The target is a Seven-in-absentia protein TRAF-like domain-containing protein from Mesangiospermae.

Target sequence: MHTGCTFNHRYVKSNPREVENATWMLTVFNYFGQCFCLHFEAFQLGIAPVYMEFLRFMCDENDARNYSCSLEVGANGRKLMWEGTPRSIRDSHRKVRDSHDGLIIQRNMALFFSGGDKKELKLRVTGRIWKEQQNPEAGVCIPNLCS

Starting nanobody, numbered sequentially like the target: QVQLQESGGGLVAAGGSLRLSCAASGNIGLIIFSGWYRQAPGKERELVASILFDDDTKYADSVKGRFTISRDNAKNTVYLAMASLKPEDTAVYYCAANQLHNGFTIITDRANPDYWGQGTQVTVSS

In silico complex, binder last:
């Protein structure tokens, strides 16, 4: 049995073919009495321009393993999906990004999901976070980072 | 409500240094983003430097290597150390921040922060 929450993360950009390191978004939200950081970044992966959505948990790695999450993006009959355990906030966002631990969306797929509109890029990432039925004694949260 | 108070601006010769401070007060809660912005006469406001709650920092290309943002959580204060100042750094510098609200807070490099200071003038003369 799983209890969870679903969220939508919408990203809109006016220069749809340009993927540069000048674009980022951070969403911080509460769920299960805990804080989660949802990152959206645009960068070059080698020579390929990509967008990446990834999630960090505002607690130690042991606590993060009590949660599962999925991220998906799609439109027009196609979708990309990532599922895993949220990373701990003790891992820097750059370390998580460079480990490729999240949903990576190549530019051409992002354009496809946007419907080919030459005026703007539109991505809607749907995510879900839930607890596995596990021992709740794992880890200690960082209280000054959560409400 | 969060109130932000800048200090440390002034007149400085080219090549000189200044350190700006931004003290936060009021119902502070968790500040998840702090940034320094600047606006020169006739120009749009631009982000100069930012620091996230996990100490990740970003800088405008025009100031990389010369400016350093830092934070002292015990004092609820964010700093901008400015070195090798140039006349083109002349502007009003604004401190800005977002805090975590119950439920859901979004921060982008393009969004206006929730809270702004009144600004402090930095003038770099030759």
């Amino acid at each position: 049995m799983h209890t969870g929450c679903t969220f939508n993360h919408r990203y809109v950009k006016s220069n749809p073919r340009e993927v540069e390191n000048a674009t980022w978004m951070l969403t911080v939200f509460n769920y299960f009495g805990q804080c989660f950081c949802l990152h959206f970044e645009a960068f070059q992966l080698g020579i390929a321009p990509v967008y990446m959505e990834f999630l960090r948990f505002m607690c130690d790695e042991n606590d993060a393993r009590n949660y599962s999450c999925s991220l998906e993006v799609g439109a027009n009959g196609r979708k990309l999906m990532w599922e895993g355990t949220p990373r701990s906030i003790r891992d820097s966002h750059r370390k998580v990004r460079d480990s490729h631990d999240g949903l990576i969306i190549q530019r051409n797929m992002a354009l496809f999901f946007s419907g080919g509109d030459k005026k703007e890029l539109k991505l809607r990432v749907t995510g879900r976070i839930w607890k596995e039925q596990q021992n709740p004694e794992a880890g200690v949260c960082i209280p000054n980072l959560c409400s | 409500q969060v109130q932000l108070q800048e200090s440390g601006g002034g007149l400085v010769a080219a090549g000189g240094s200044l350190r700006l401070s931004c003290a936060a007060s009021g119902n502070i809660g968790l500040i998840i983003f702090s940034g320094w912005y600047r606006q020169a006469p006739g120009k749009e406001r631009e982000l100069v430097a930012s620091i996230l709650f996990d100490d990740d920092t970003k800088y405008a290309d025009s100031v990389k290597g010369r400016f350093t943002i830092s934070r002292d959580n015990a004092k609820n204060t964010v700093y901008l150390a400015m070195a090798s100042l140039k006349p083109e750094d002349t502007a009003v510098y604004y401190c800005a921040a977002n805090q975590l609200h119950n439920g859901f807070t979004i921060i982008t490099d393009r969004a206006n922060p929730d809270y702004w200071g009144q600004g402090t003038q930095v003038t770099v003369s030759s």

All structures and effects on binding here are computed predictions, not measurements.

## Trial 1: position 50

What does S50→E do in the binder's CDR2? The starting design, our first reference, has no reliable pose, so the serine's contacts are unknown. The mutation is predicted to destabilize the complex and is dropped. The variant cannot be placed either, leaving the result unexplained.

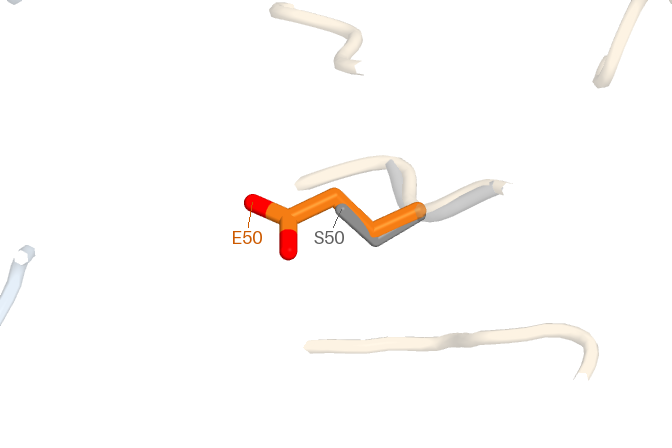
S50→E, with the old binder overlaid on the new pose: old side chains are gray, new ones orange, and target residues blue, though none is near enough to draw here. These views use one predicted model apiece and draw its polar contacts as dashes; the text counts only contacts that most of the models share.

## Trial 2: position 109

How does D109→F, an aromatic ring for an acid in CDR3, fare? D109 has no assignable partners. The calculation disfavors the swap, so aspartate stays. With neither pose settled, contacts offer no reason.

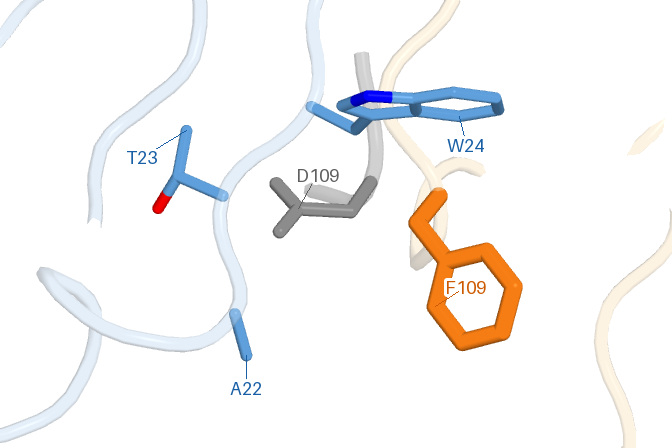
D109→F beside target A22, T23 and W24.

## Trial 3: position 53

What follows from F53→L, which puts a smaller hydrophobic side chain in CDR2? The ring's contacts are still unknown. Leucine is disfavored by the calculation, and F53 remains. Again there is no dependable structure to interpret.

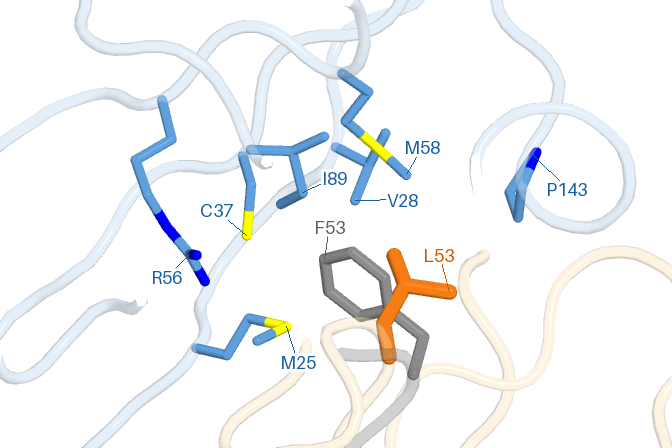
F53→L among target C37, R56, M58 and I89.

## Trial 4: position 108

Does removing one methyl group from CDR3, through T108→S, matter? The threonine's surroundings are uncertain. The mutation is predicted to stabilize the complex, and this design becomes the reference. The binder now adopts a well-defined pose, with S108 against target M25. The site may be tight enough to prefer the smaller residue.

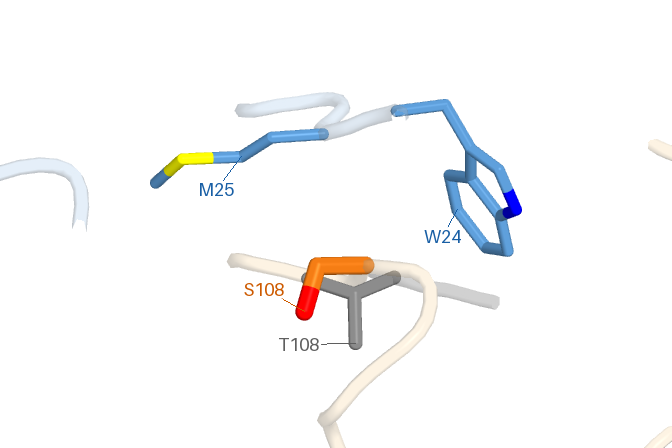
T108→S next to target W24 and M25.

## Trial 5: positions 103 and 108

What happens when G103→L + S108→I enlarges two small CDR3 residues? G103 shares a backbone hydrogen bond with target N30, and S108 touches target M25. The calculation disfavors the pair, leaving the reference unchanged. The pose becomes uncertain. Crowding near the target backbone is plausible, but neither mutation can be singled out.

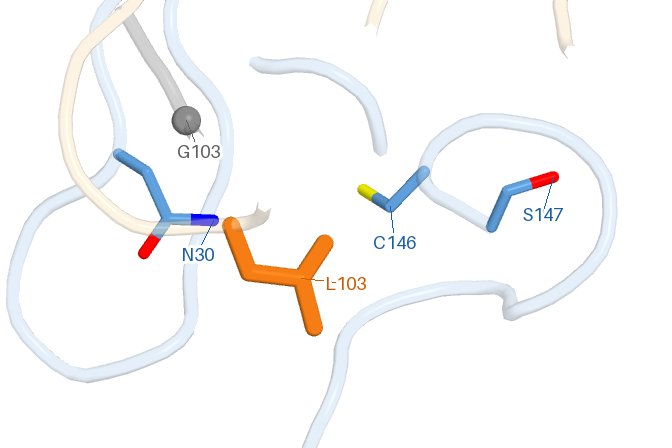
G103→L near target N30, C146 and S147.

## Trial 6: position 58

How is the charge reversal K58→E received in CDR2? The lysine lies against target W24. Glutamate is predicted to destabilize the complex here and is set aside. No reliable pose emerges. Another acid may be unwelcome in a loop that already carries D54, D55 and D56.

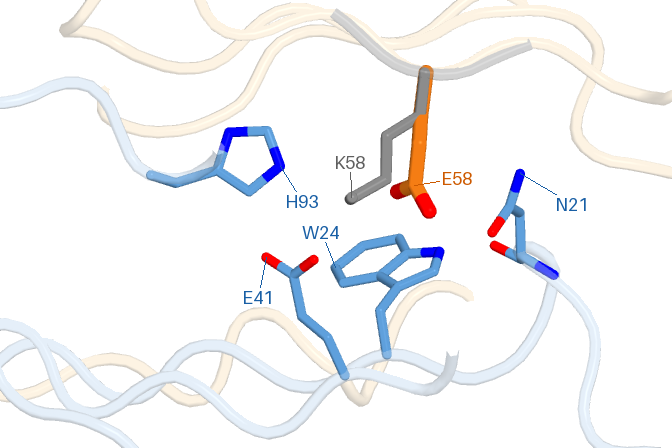
K58→E, with the variant overlaid on the earlier pose, near target N21, W24, E41 and H93.

## Trial 7: positions 54 and 108

What about D54→L + S108→F, which makes two polar positions hydrophobic? D54 in CDR2 forms a salt bridge with target R56, while S108 meets target M25. The combination is strongly disfavored by the calculation and is discarded. The binder has no clear placement. Leucine cannot pair with arginine's charge, and phenylalanine may not fit at 108; either could be responsible.

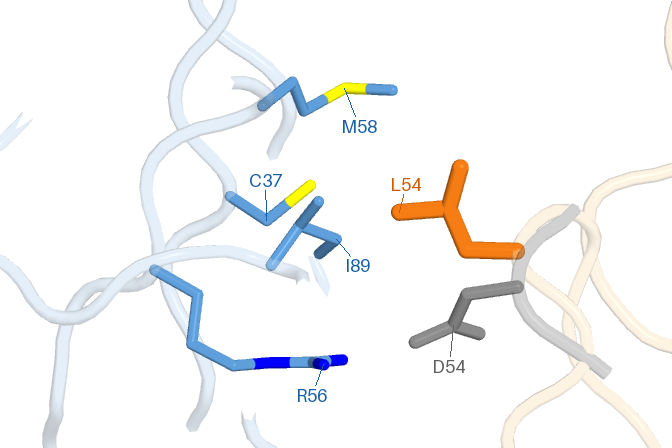
D54→L with target C37, R56, M58 and I89.

## Trial 8: positions 100 and 104

What comes of moving an aromatic ring along CDR3 with L100→F + F104→I? L100 rests on target V28, and F104 on target T27 and F29. The calculation strongly favors this design, which becomes the reference.

The pose shifts. F100 and I104 both contact target V28, and the backbones of G103 and I104 hydrogen-bond to its backbone. Binder N102 now touches target N30 and bonds to its backbone. Lost are the backbone bonds from G103 to target N30 and from T105 to target V28, along with I106's contact with target M25. The loop probably fits better around the hydrophobic valine, though the two mutations' shares cannot be separated.

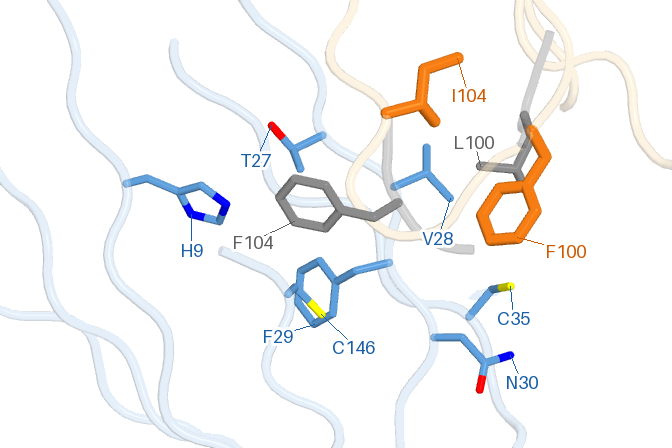
L100→F + F104→I around target T27, V28, F29, C35 and C146.

## Trial 9: positions 53, 58 and 102

How does F53→M + K58→Y + N102→S play out across CDR2 and CDR3? F53 nestles against target C37, M58 and I89, and K58 against target W24. N102 touches target F29 and N30, bonding to the latter's backbone. The trio is predicted to destabilize the complex greatly, so the reference stands.

Of the ring's partners, M53 keeps only target M58. Y58 merely grazes target W24, and S102 retains the hydrogen bond without the packing. Elsewhere, F100 gains contact with target N30, but other contacts vanish, including S108's hydrogen bond to target W24. Thinner packing at several sites is the likely cost.

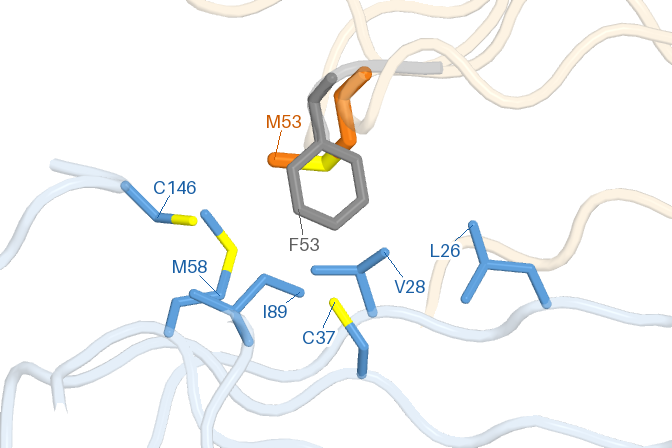
F53→M facing target L26, C37, M58 and I89.

## Trial 10: position 105

What does T105→V do by exchanging a hydroxyl for a methyl in CDR3? The threonine contacts target M25 and hydrogen-bonds to target T27. Valine is heavily disfavored by the calculation and is not kept. The pose is no longer dependable. Because the two residues are so similar in shape, the hydroxyl's hydrogen bond probably matters.

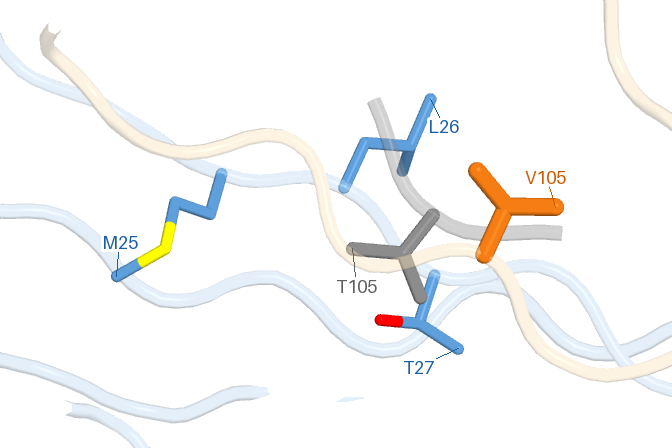
T105→V alongside target M25, L26 and T27.

## Trial 11: positions 107 and 109

Where does I107→V + D109→P in CDR3 lead? I107 sits on target M25, while D109 has no consistent target partner. The pair is predicted to stabilize the complex and enters the reference.

V107 still meets target M25, and P109 makes no lasting contact. Binder F33 gains contact with target W24, while I104's packing against target V28 and S108's hydrogen bond to target W24 drop out. These changes do not clearly explain the result. Proline might stiffen the loop helpfully, but it is not tested alone.

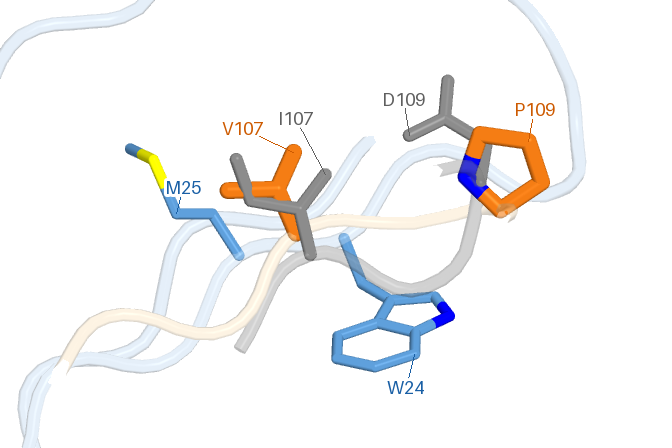
I107→V + D109→P near target W24 and M25.

## Trial 12: positions 58 and 105

How do K58→E + T105→V behave together? K58 leans on target W24, and T105 touches target M25 and bonds to target T27. A large destabilization of the complex is predicted, and neither is adopted.

In a shifted pose, E58 forms a salt bridge with target R94, V105 makes a backbone hydrogen bond with target V28, and I106 reaches target M25. However, N102 loses its hold on target F29 and N30. As in trial 10, the missing hydroxyl is a likely culprit, and the new contacts apparently do not compensate.

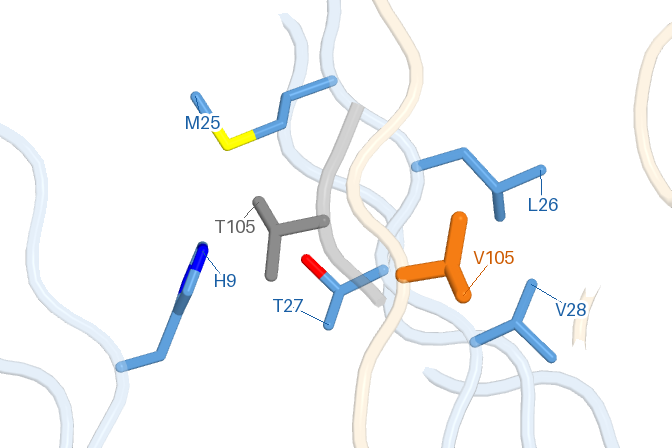
T105→V with target M25, L26, T27 and V28.

## Trial 13: position 106

Does shortening a CDR3 side chain with I106→V make a difference? I106 presses against target W24 and shares a backbone hydrogen bond with target L26. The calculation disfavors valine, so isoleucine stays. Both interactions survive, giving no obvious explanation, although valine may cover less of the tryptophan.

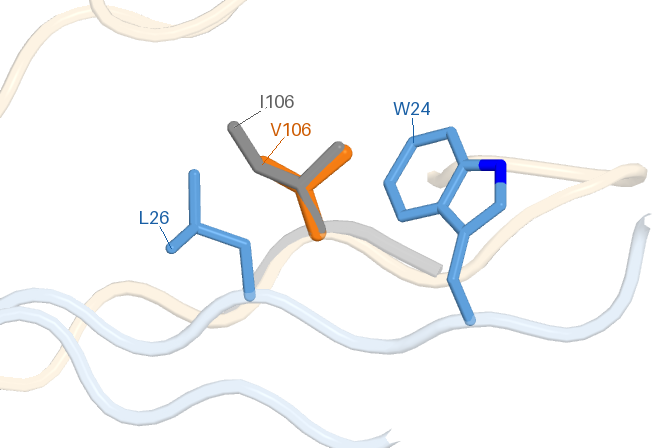
I106→V beside target W24 and L26.

## Trial 14: positions 100 and 103

What if F100→A + G103→F redistributes bulk within CDR3? Both residues engage target V28, F100 through its ring and G103 through a backbone hydrogen bond. The change is predicted to destabilize the complex severely and is rejected. No trustworthy pose remains. Alanine may leave a hydrophobic gap, phenylalanine may obstruct the backbone pairing, or both.

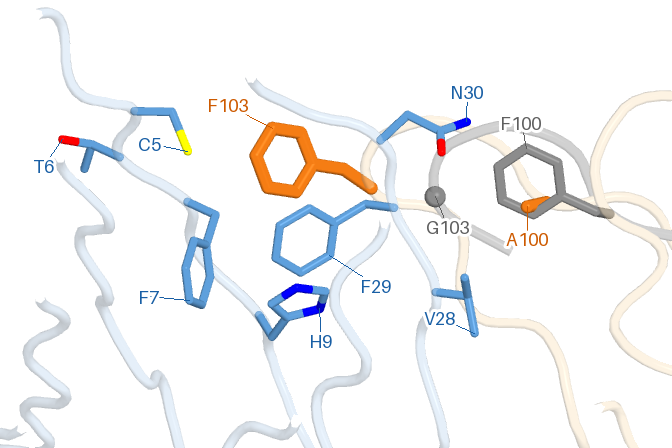
F100→A + G103→F near target H9, V28, F29 and N30.

## Trial 15: positions 29, 56 and 58

What is the effect of G29→H + D56→R + K58→E? G29 in CDR1 has no regular target contact; in CDR2, D56 hydrogen-bonds to target H93 and K58 rests on target W24. The set is favored by the calculation and becomes the reference.

R56 keeps the bond to target H93, lies against target W24 and H93, and forms a salt bridge with target E41. E58 both touches and hydrogen-bonds to target W24, while H29 only brushes target S147. Binder F33 and L52 lose contact with target W24 and L26, respectively. Arginine plausibly complements the target's acid and offsets the charge of E58, which was disfavored alone, but no single mutation can be credited.

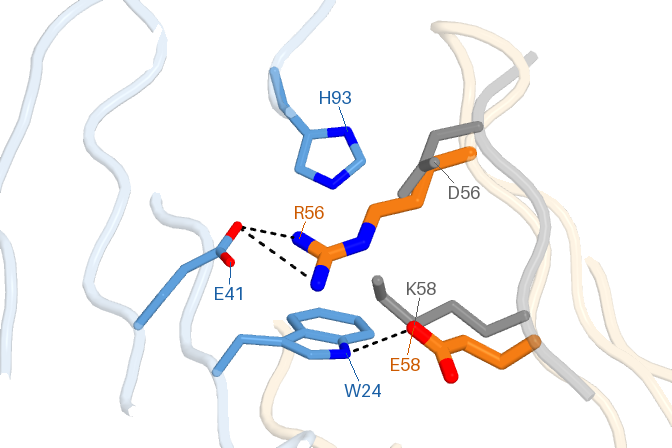
D56→R + K58→E with target W24, E41 and H93.

## The resulting design

The design from trial 15 is the best overall, strongly favored over the start by the calculation. It carries G29→H + D56→R + K58→E + L100→F + F104→I + I107→V + T108→S + D109→P.

Final sequence: QVQLQESGGGLVAAGGSLRLSCAASGNIHLIIFSGWYRQAPGKERELVASILFDDRTEYADSVKGRFTISRDNAKNTVYLAMASLKPEDTAVYYCAANQFHNGITIVSPRANPDYWGQGTQVTVSS

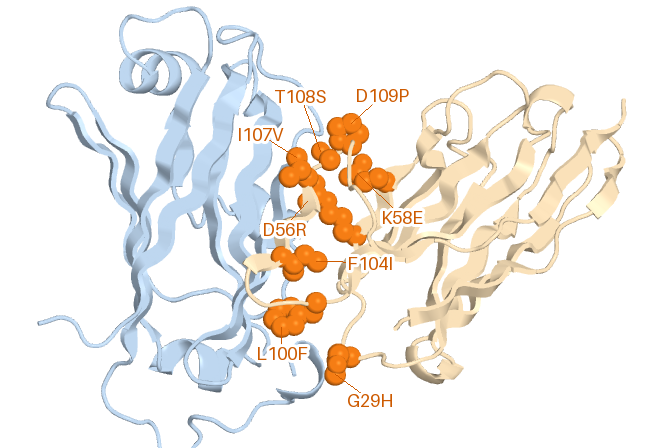
The whole final complex, with the target pale blue, the binder pale orange and side chains that differ from the start as orange spheres.

## What this target wants

The predictions favor a CDR3 that runs along the target strand from W24 to N30, pairing backbones through binder G103, I104, I106 and S108. Hydrophobic side chains accompany that pairing: F100 on target V28, C35 and C146, I104 on target V28, I106 on target W24, and V107 on target M25. Polar residues complete it, with N102 bonding to target N30, T105 to target T27, and a small serine at 108.

In CDR2, they favor an aromatic F53 in the patch formed by target L26, C37, M58 and I89, plus complementary charges: D54 opposite target R56, and binder R56 opposite target E41. E58 is favored only in the combination that includes that binder arginine.

The calculations argue against removing the hydroxyl at binder position 105 or shrinking 53 or 106. Less certainly, because the evidence comes from combined mutations, they also disfavor bulk at 103 or 108 and losing the acid at 54 or the ring at 100.